# Designing a nanobody against the DUF7455 domain-containing protein from Actinomycetes

Target, DUF7455 domain-containing protein: MTTTASPDLTASALTAADRCDACGAQGYVRVLMDAGELIFCAHHARKHAETIDRVATHVHDETSKLYEPESAEA

Starting nanobody, numbered sequentially from its first residue: QVQLVESGGGLVQAGGSLRLSCAASGSISSDNRMGWYRQAPGKERELVAAISSGGSTNYADSVKGRFTISRDNAKNTVYLQMNSLKPEDTAVYYCNFLDIERRLLFGSRIDYWGKGTPVTVSS

Predicted complex (target, then binder):
């Protein structure tokens, strides 16, 4: 199936190049809307959460990456 | 709802400097992005520099090292310091303002644009 899947909610994994539209920090949340998309850092995703919840057709949330274990060495 | 007032354009000799200002007023939310685009005769409008309300900056490659964008959040004013100007920097410079909450609410890009301020760099 190459052409007809439901919207590919994982097709655009967020990278360091994906910047928060509000502040420019690394993006961790992609908000899909009928007319386009916005990317937010965790802070601004929470700040606008009520509006996002009302208007988004889909939310791709990678903020769990902020809580991944970090090595003290490195 | 948002008004943009640009200033600082004009005529300058190559190697000179200009500082553009753009003040935004009206219904301004705390999360926004301001910046400068330019359009030279016969060319497409292009991004020059942008700065978010949080202070993160982005520059076109052609102006890196010569132009510096900054902002005063208390005044909702963005500044573009243009140094080492070249004839190819000649263009009309437009202030751009993007409000994040309005973009979310209306589902389309609701950009506000200034009238443009002409910059001419003579050789």
């Amino acid at each position: 199936m190459t052409t007809t899947a439901s919207p590919d909610l994982t097709a655009s994994a967020l990278t360091a190049a994906d910047r928060c539209d509000a502040c420019g920090a690394q993006g961790y949340v992609r908000v899909l809307m009928d007319a386009g998309e916005l990317i937010f850092c965790a802070h601004h995703a929470r700040k606008h959460a009520e509006t996002i919840d009302r208007v988004a057709t889909h939310v791709h949330d990678e903020t769990s990456k902020l809580y991944e274990p970090e090595s003290a060495e490195a | 709802q948002v008004q943009l007032v640009e200033s600082g354009g004009g005529l300058v000799q190559a190697g000179g400097s200009l500082r553009l200002s753009c003040a935004a007023s009206g219904s301004i939310s705390s999360d926004n992005r301001m910046g400068w685009y330019r359009q030279a005769p016969g060319k497409e409008r292009e991004l020059v520099a942008a700065i978010s309300s949080g202070g993160s900056t982005n520059y076109a490659d052609s102006v890196k090292g010569r132009f510096t964008i900054s902002r005063d959040n208390a005044k909702n004013t963005v500044y573009l310091q243009m140094n080492s100007l070249k004839p190819e920097d000649t263009a009309v410079y437009y202030c751009n303002f993007l409000d994040i909450e309005r973009r979310l609410l209306f589902g389309s890009r609701i950009d506000y644009w200034g009238k443009g301020t002409p910059v001419t760099v003579s050789s």

The structures and binding outcomes described here are all computed predictions, and no experiment stands behind them.

## CDR1 and the CDR3 loop

The first design takes the starting nanobody as the reference and carries three mutations, D31S, R33K and I100L. In CDR1, D31 forms a salt bridge with target K47, hydrogen-bonds to H44 and H48 and also touches A22, while R33 forms a salt bridge with D21. In CDR3, I100 sits against D21, A22, F40 and H48. Predicted binding is weaker, and the starting nanobody stays the reference. The model gives no reliable placement for the three new side chains. Serine cannot carry the charge that D31 offers K47, which may be part of the cost, but the three mutations are not separated.

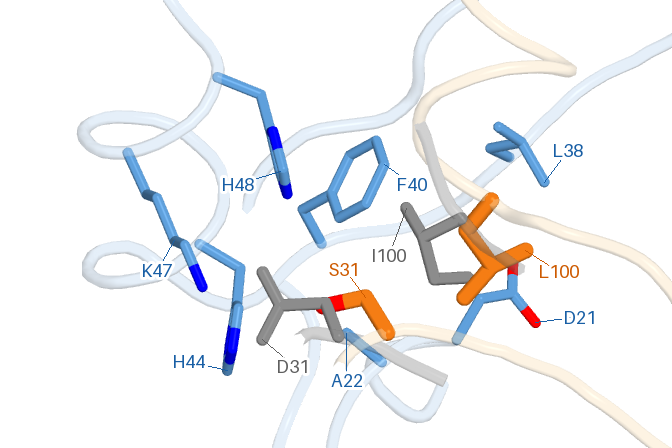
Close-up of D31S and I100L, with the old side chains in gray, the new ones in orange and target residues, including D21, F40, H44, K47 and H48, in blue. The close-ups each come from a single predicted structure, whose polar contacts are dashed; the text goes by what most predictions agree on, which may be fewer bonds.

The next design changes one residue, G107T, late in CDR3. G107 has only slight contact with target A35. Predicted affinity decreases, and the reference is kept. The new pose is too uncertain to read contacts from. Threonine is bulkier than glycine, so crowding near A35 is a possible reason, though only a guess.

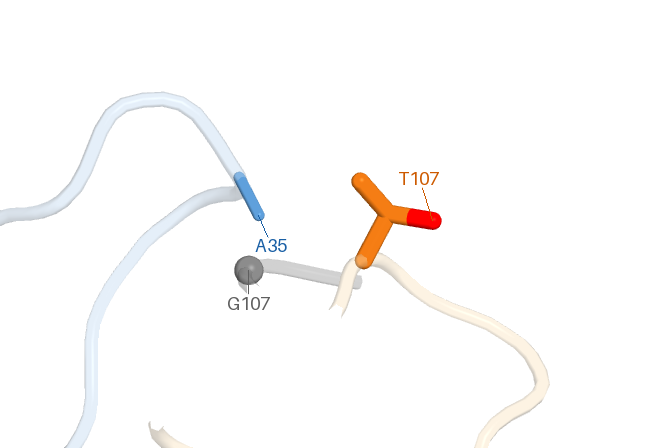
Close-up of G107T beside target residue A35.

## CDR2 and the middle of CDR3

Three mutations come together in this design: G54D in CDR2, and R103A and L105R in CDR3. G54 lies at the edge of A22 and C23, R103 rests on L38, and L105 rests on T51. Predicted binding is improved, and this design becomes the reference. The binder shifts on the target. D54 has no lasting contact yet, A103 lightly meets M33 and L38, and R105 lightly meets T51 and V55. Elsewhere, R33 and L98 now lie against D21 and N58 against G24, while S30 loses its hydrogen bond to K47 and D31 loses A22 and its hydrogen bond to H44. With three mutations and a moved pose, the gain cannot be assigned to any one of them.

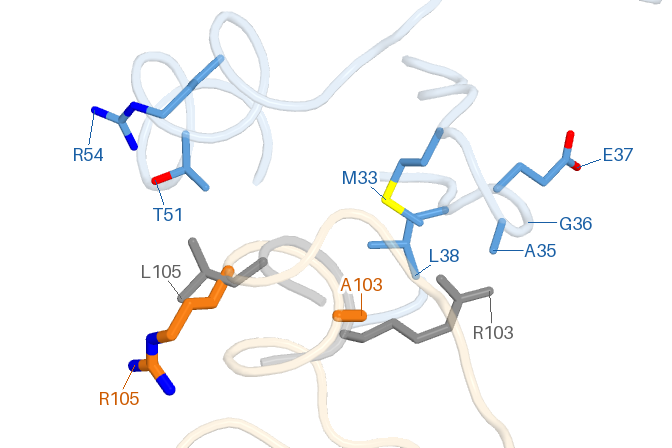
Close-up of R103A and L105R, with target residues including M33, L38 and T51.

N58F is tested alone in CDR2, where N58 touches target G24. Predicted binding is essentially unchanged, and the reference is kept. F58 leaves G24 and lies against R19 instead. One modest contact replaces another, which probably explains the flat result.

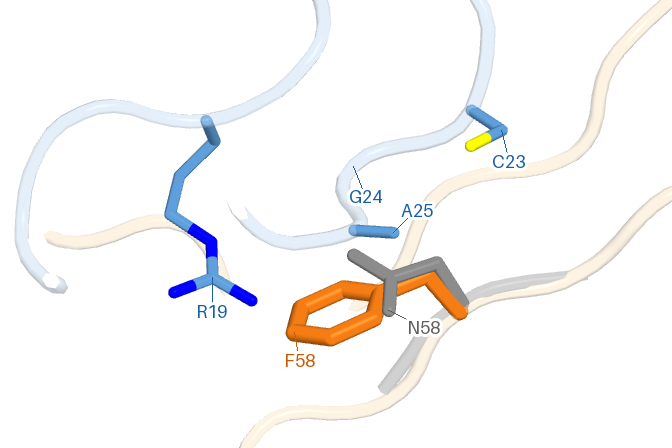
Close-up of N58F near target residues R19, C23, G24 and A25, with the old binder laid onto the new pose.

## CDR3 beside D21

L98R is a single mutation in CDR3. L98 is a greasy side chain resting against the acidic target residue D21. The design scores far above the reference in the predictions and replaces it. R98 still touches D21 and now forms a salt bridge with it. R33 turns from D21 to C23 and hydrogen-bonds to the backbone of C20, and D54 gains a hydrogen bond to H43. Backbone hydrogen bonds from G107 and R109 to A35 are lost. Pairing a positive charge with D21 is the likely main reason for the large gain.

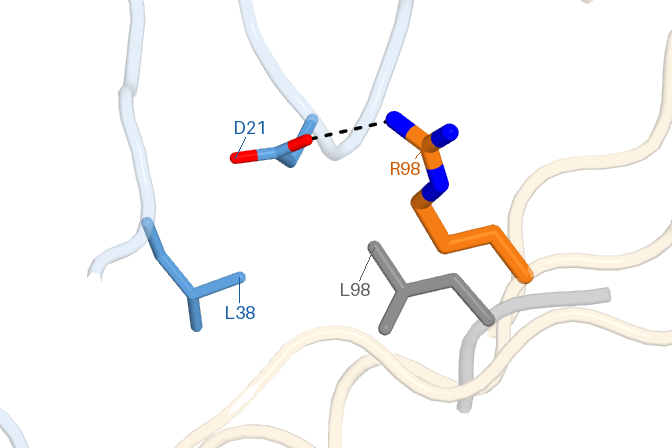
Close-up of L98R, with target residues D21 and L38.

## CDR2 near H43 and the CDR3 stem

This design joins S56I in CDR2 with S108K in CDR3. S56 has faint contact with C23, H43 and H44, and S108 sits against A35. Predicted binding is stronger, and both mutations are carried forward in the new reference. I56 settles firmly against C23 and H43, while K108 keeps the contact with A35. The larger nonpolar surface at 56 probably helps, but no design tests the two mutations apart.

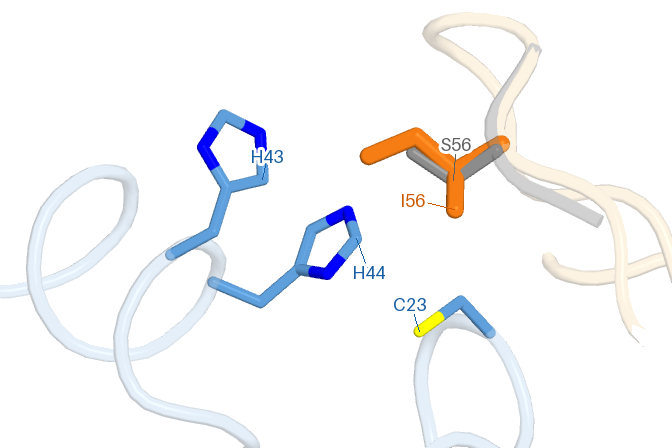
Close-up of S56I, with target residues C23, H43 and H44.

I110V trims one carbon from a CDR3 side chain that has no lasting contact with the target. Predicted affinity stays level, and the reference stands. V110 makes no lasting contact either, which fits a small change away from the interface.

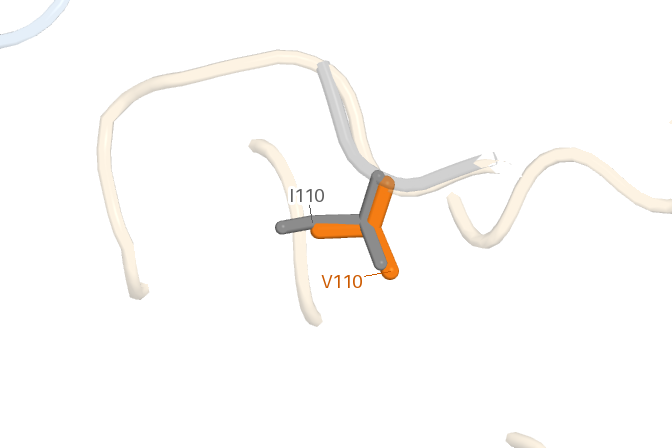
Close-up of I110V, with no target residue close enough to be drawn.

## Charged positions in CDR2 and CDR3

D54G and R98L are made together. In the reference, D54 hydrogen-bonds to H43 and H44 and forms a salt bridge with K47, while R98 forms its salt bridge with D21. Predicted binding is greatly reduced, so the reference remains. G54 has no lasting contact, and L98 touches D21 and L38 without a charge pair. R33 and S52 leave C23, and I56 leaves H43. New hydrogen bonds from G107 to D34 and from R109 to A35 and E37 do not make up the difference. Losing two charge pairs is the probable cause, with the share of each unknown.

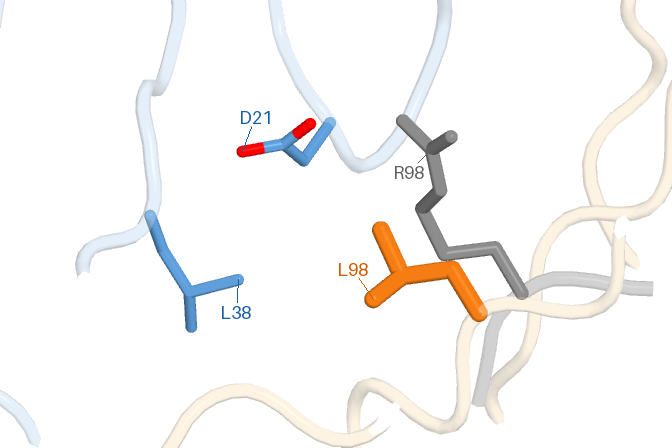
Close-up of R98L, with target residues D21 and L38.

D54H is combined with N58F. D54 has the same contacts with H43, H44 and K47, and N58 touches G24. The design scores far below the reference in the predictions and is set aside. Its pose is not dependable enough to show new contacts. Histidine lacks the negative charge that D54 offers K47. Since N58F alone made little difference in an earlier reference, D54H is the likelier source of the loss, though this is not proven.

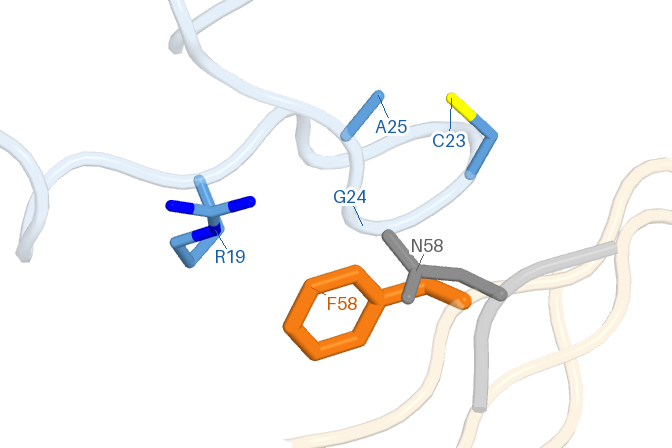
Close-up of N58F, with target residues R19, C23, G24 and A25.

R109K is a single mutation in the CDR3 stem. R109 touches D21 and forms salt bridges with both D21 and E37. Predicted affinity decreases, and the reference is kept. K109 holds D21 but loses E37, even as D31 gains a salt bridge with K47. The positive charge is still there, so the missing E37 pair is the likely reason.

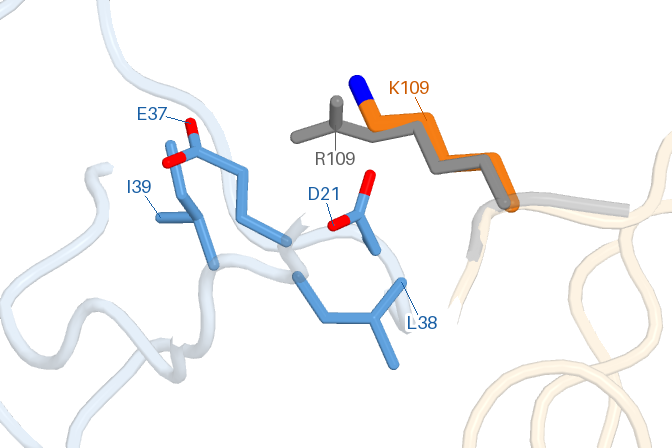
Close-up of R109K, with target residues D21, E37, L38 and I39.

## CDR1 and the CDR3 stem

R33Y is paired with G107S. The side chain of R33 hydrogen-bonds to the backbone of C20 and touches A22 and C23, and G107 makes a backbone-to-backbone hydrogen bond with G36. Predicted binding is much weaker, and the reference does not change. Y33 still meets A22 and C23 but loses the bond to C20. S107 keeps its bond to G36 and adds contact with target M33. I100 and R109 both leave D21, and K108 leaves A35. The loss of arginine's charge and hydrogen bond at 33 may matter, but G107S cannot be excluded.

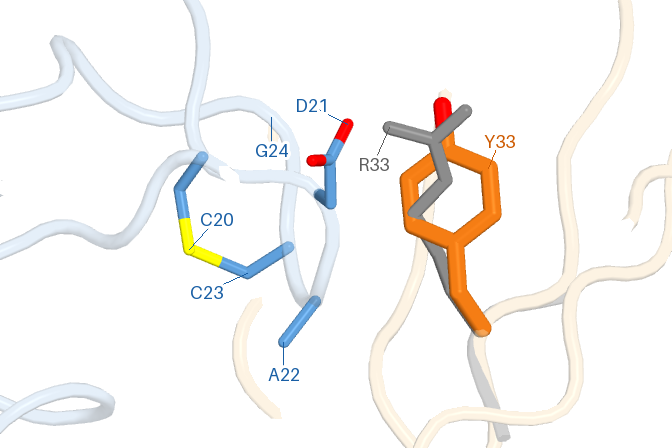
Close-up of R33Y, with target residues C20, D21, A22, C23 and G24.

## The two charge pairs again

D54G, N58D and R98S are made together. D54 pairs with K47 and hydrogen-bonds to H43 and H44, N58 touches G24, and R98 pairs with D21. Predicted affinity drops sharply, leaving the reference in place. The new side chains have no trustworthy position. Neither glycine at 54 nor serine at 98 can form a salt bridge, which probably accounts for much of the loss, while the effect of N58D stays hidden.

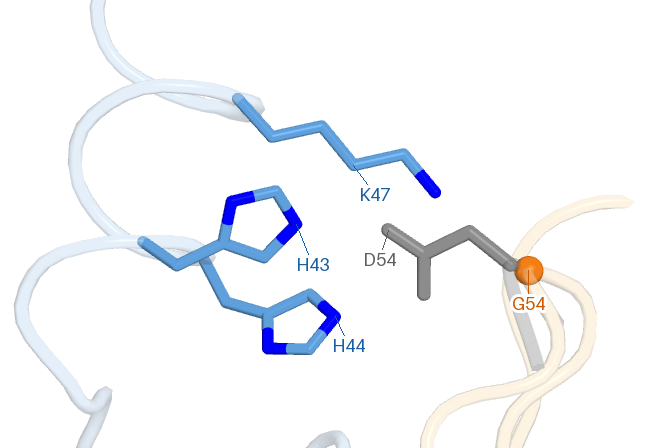
Close-up of D54G, with the variant laid onto the earlier design's pose and target residues H43, H44 and K47.

## The CDR3 stem and the L38 surface

K108P replaces the lysine that lies against A35. The design scores far below the reference in the predictions and is not carried forward. P108 just grazes A35. R33 loses C23 and its hydrogen bond to C20, and I56 loses H43, while D31 gains a salt bridge with K47. Proline is rigid and uncharged, so a disturbed loop is a plausible reason for such wide changes.

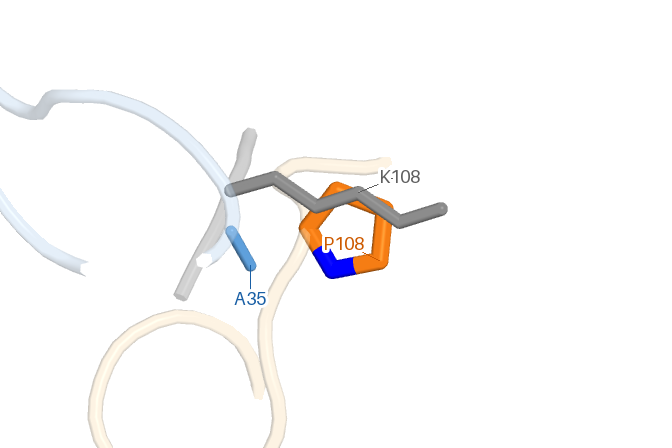
Close-up of K108P beside target residue A35.

A103Y and R109W are combined. A103 rests on L38, and R109 forms its salt bridges with D21 and E37. Predicted binding is much reduced, and the reference holds. No reliable pose shows where the new rings go. Tryptophan cannot replace arginine's charge beside two acidic residues, a likely part of the loss, but A103Y is not tested alone.

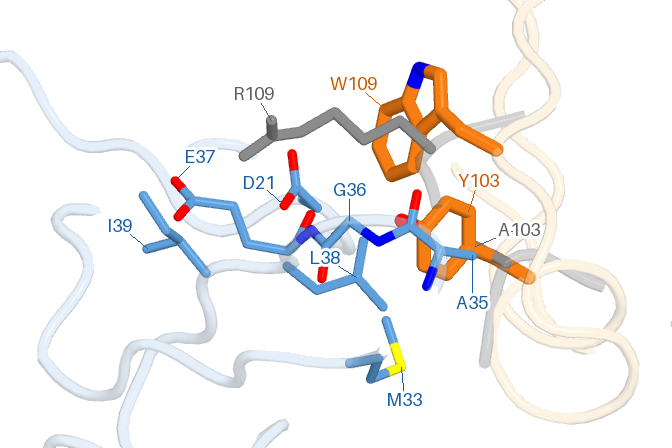
Close-up of A103Y and R109W, with target residues including D21, E37 and L38.

R98K, K108I and D111E form one design. R98 pairs with D21, K108 lies against A35, and D111 has no lasting contact. Predicted binding is reduced, and the reference is retained. K98 keeps the salt bridge, I108 still touches A35, and E111 remains without contact. R109 gives up its packing against D21 and gains a hydrogen bond to the backbone of E37. These contacts do not clearly explain the drop.

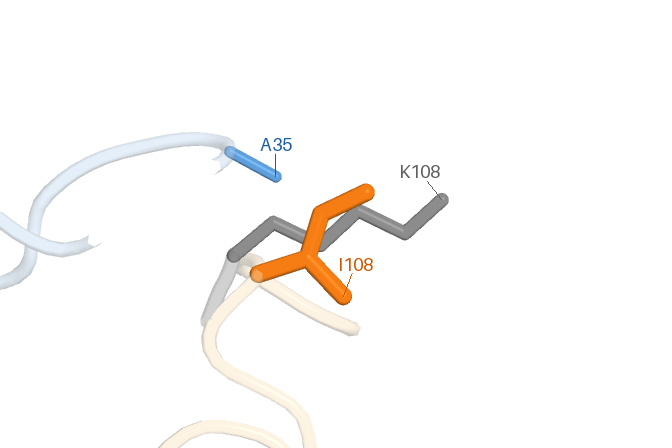
Close-up of K108I beside target residue A35.

## The nonpolar core of CDR3

L104I exchanges two nonpolar side chains of equal size but different branching. L104 sits against L38, F40, H48 and T51. Predicted affinity falls by a wide margin, so the reference is unchanged. I104 keeps all four contacts, yet I100 loses F40 and H48, and K108 loses A35. The different shape probably disturbs how neighboring side chains fit.

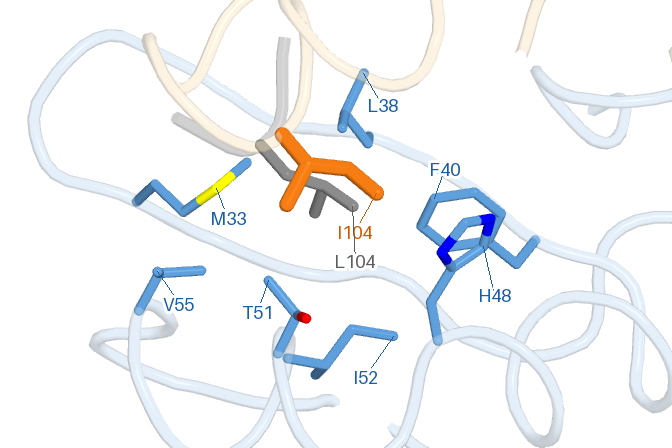
Close-up of L104I, with target residues including L38, F40, H48 and T51.

I100L and A103L are made together. I100 touches D21, A22, F40 and H48, while A103 touches L38. Predicted binding is far weaker, and the reference stays. L100 keeps D21 and A22 but loses F40 and H48. L103 meets D21 as well as L38, while L104 leaves L38 and D31 loses its hydrogen bond to H48. More bulk at 103 and a changed shape at 100 may both upset the fit, and their effects are not separated.

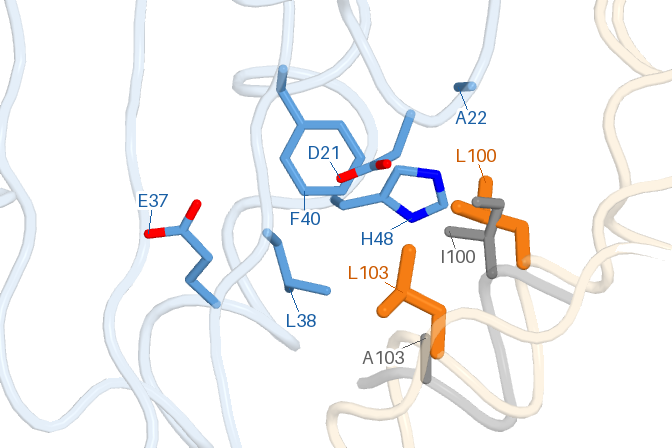
Close-up of I100L and A103L, with target residues including D21, A22, L38, F40 and H48.

## The complete interface

The best design overall is the one that introduced S56I and S108K, which also carries G54D, L98R, R103A and L105R. Its predicted binding is far stronger than that of the starting nanobody.

Final design: QVQLVESGGGLVQAGGSLRLSCAASGSISSDNRMGWYRQAPGKERELVAAISSDGITNYADSVKGRFTISRDNAKNTVYLQMNSLKPEDTAVYYCNFRDIERALRFGKRIDYWGKGTPVTVSS

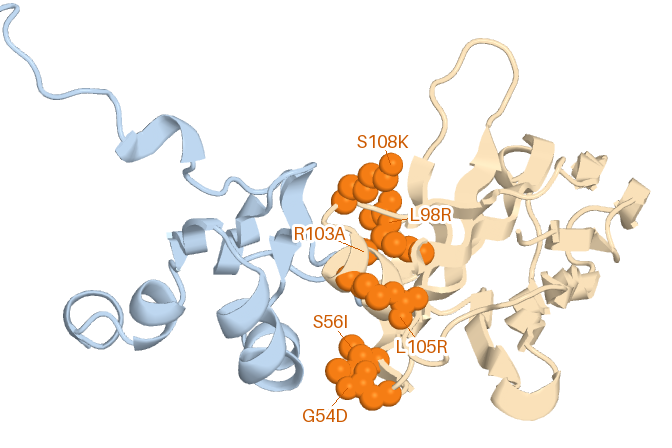
The whole final complex, with the target in pale blue, the binder in pale orange and the side chains that differ from the start as orange spheres.

## What this target wants from a binder

The predictions favor matching charge to charge. Arginine at 98 has the clearest support, because L98R alone brings a large predicted gain beside D21. Arginine at 109 is preferred over lysine, apparently because it reaches both D21 and E37. An acid at 54 suits K47, H43 and H44, though every design that removes it changes something else too. Arginine at 33 also looks worth keeping, with the same doubt.

Between these charges, the predictions favor a closely fitted nonpolar center. Leucine at 104 is preferred even over isoleucine. Isoleucine at 100 and a small residue at 103, next to L38, appear best left alone, although their replacements were tested only in combinations. Isoleucine at 56 fits C23 and H43, but shares its gain with lysine at 108. Proline at 108 is clearly disfavored.

Glycine at 107 looks safest, since threonine alone lowers predicted binding. Position 58 accepts phenylalanine and position 110 accepts valine with little predicted change, so neither seems to drive binding. The main things to avoid are losing a charge that faces D21, E37 or K47, and reshaping the side chains that fill the center.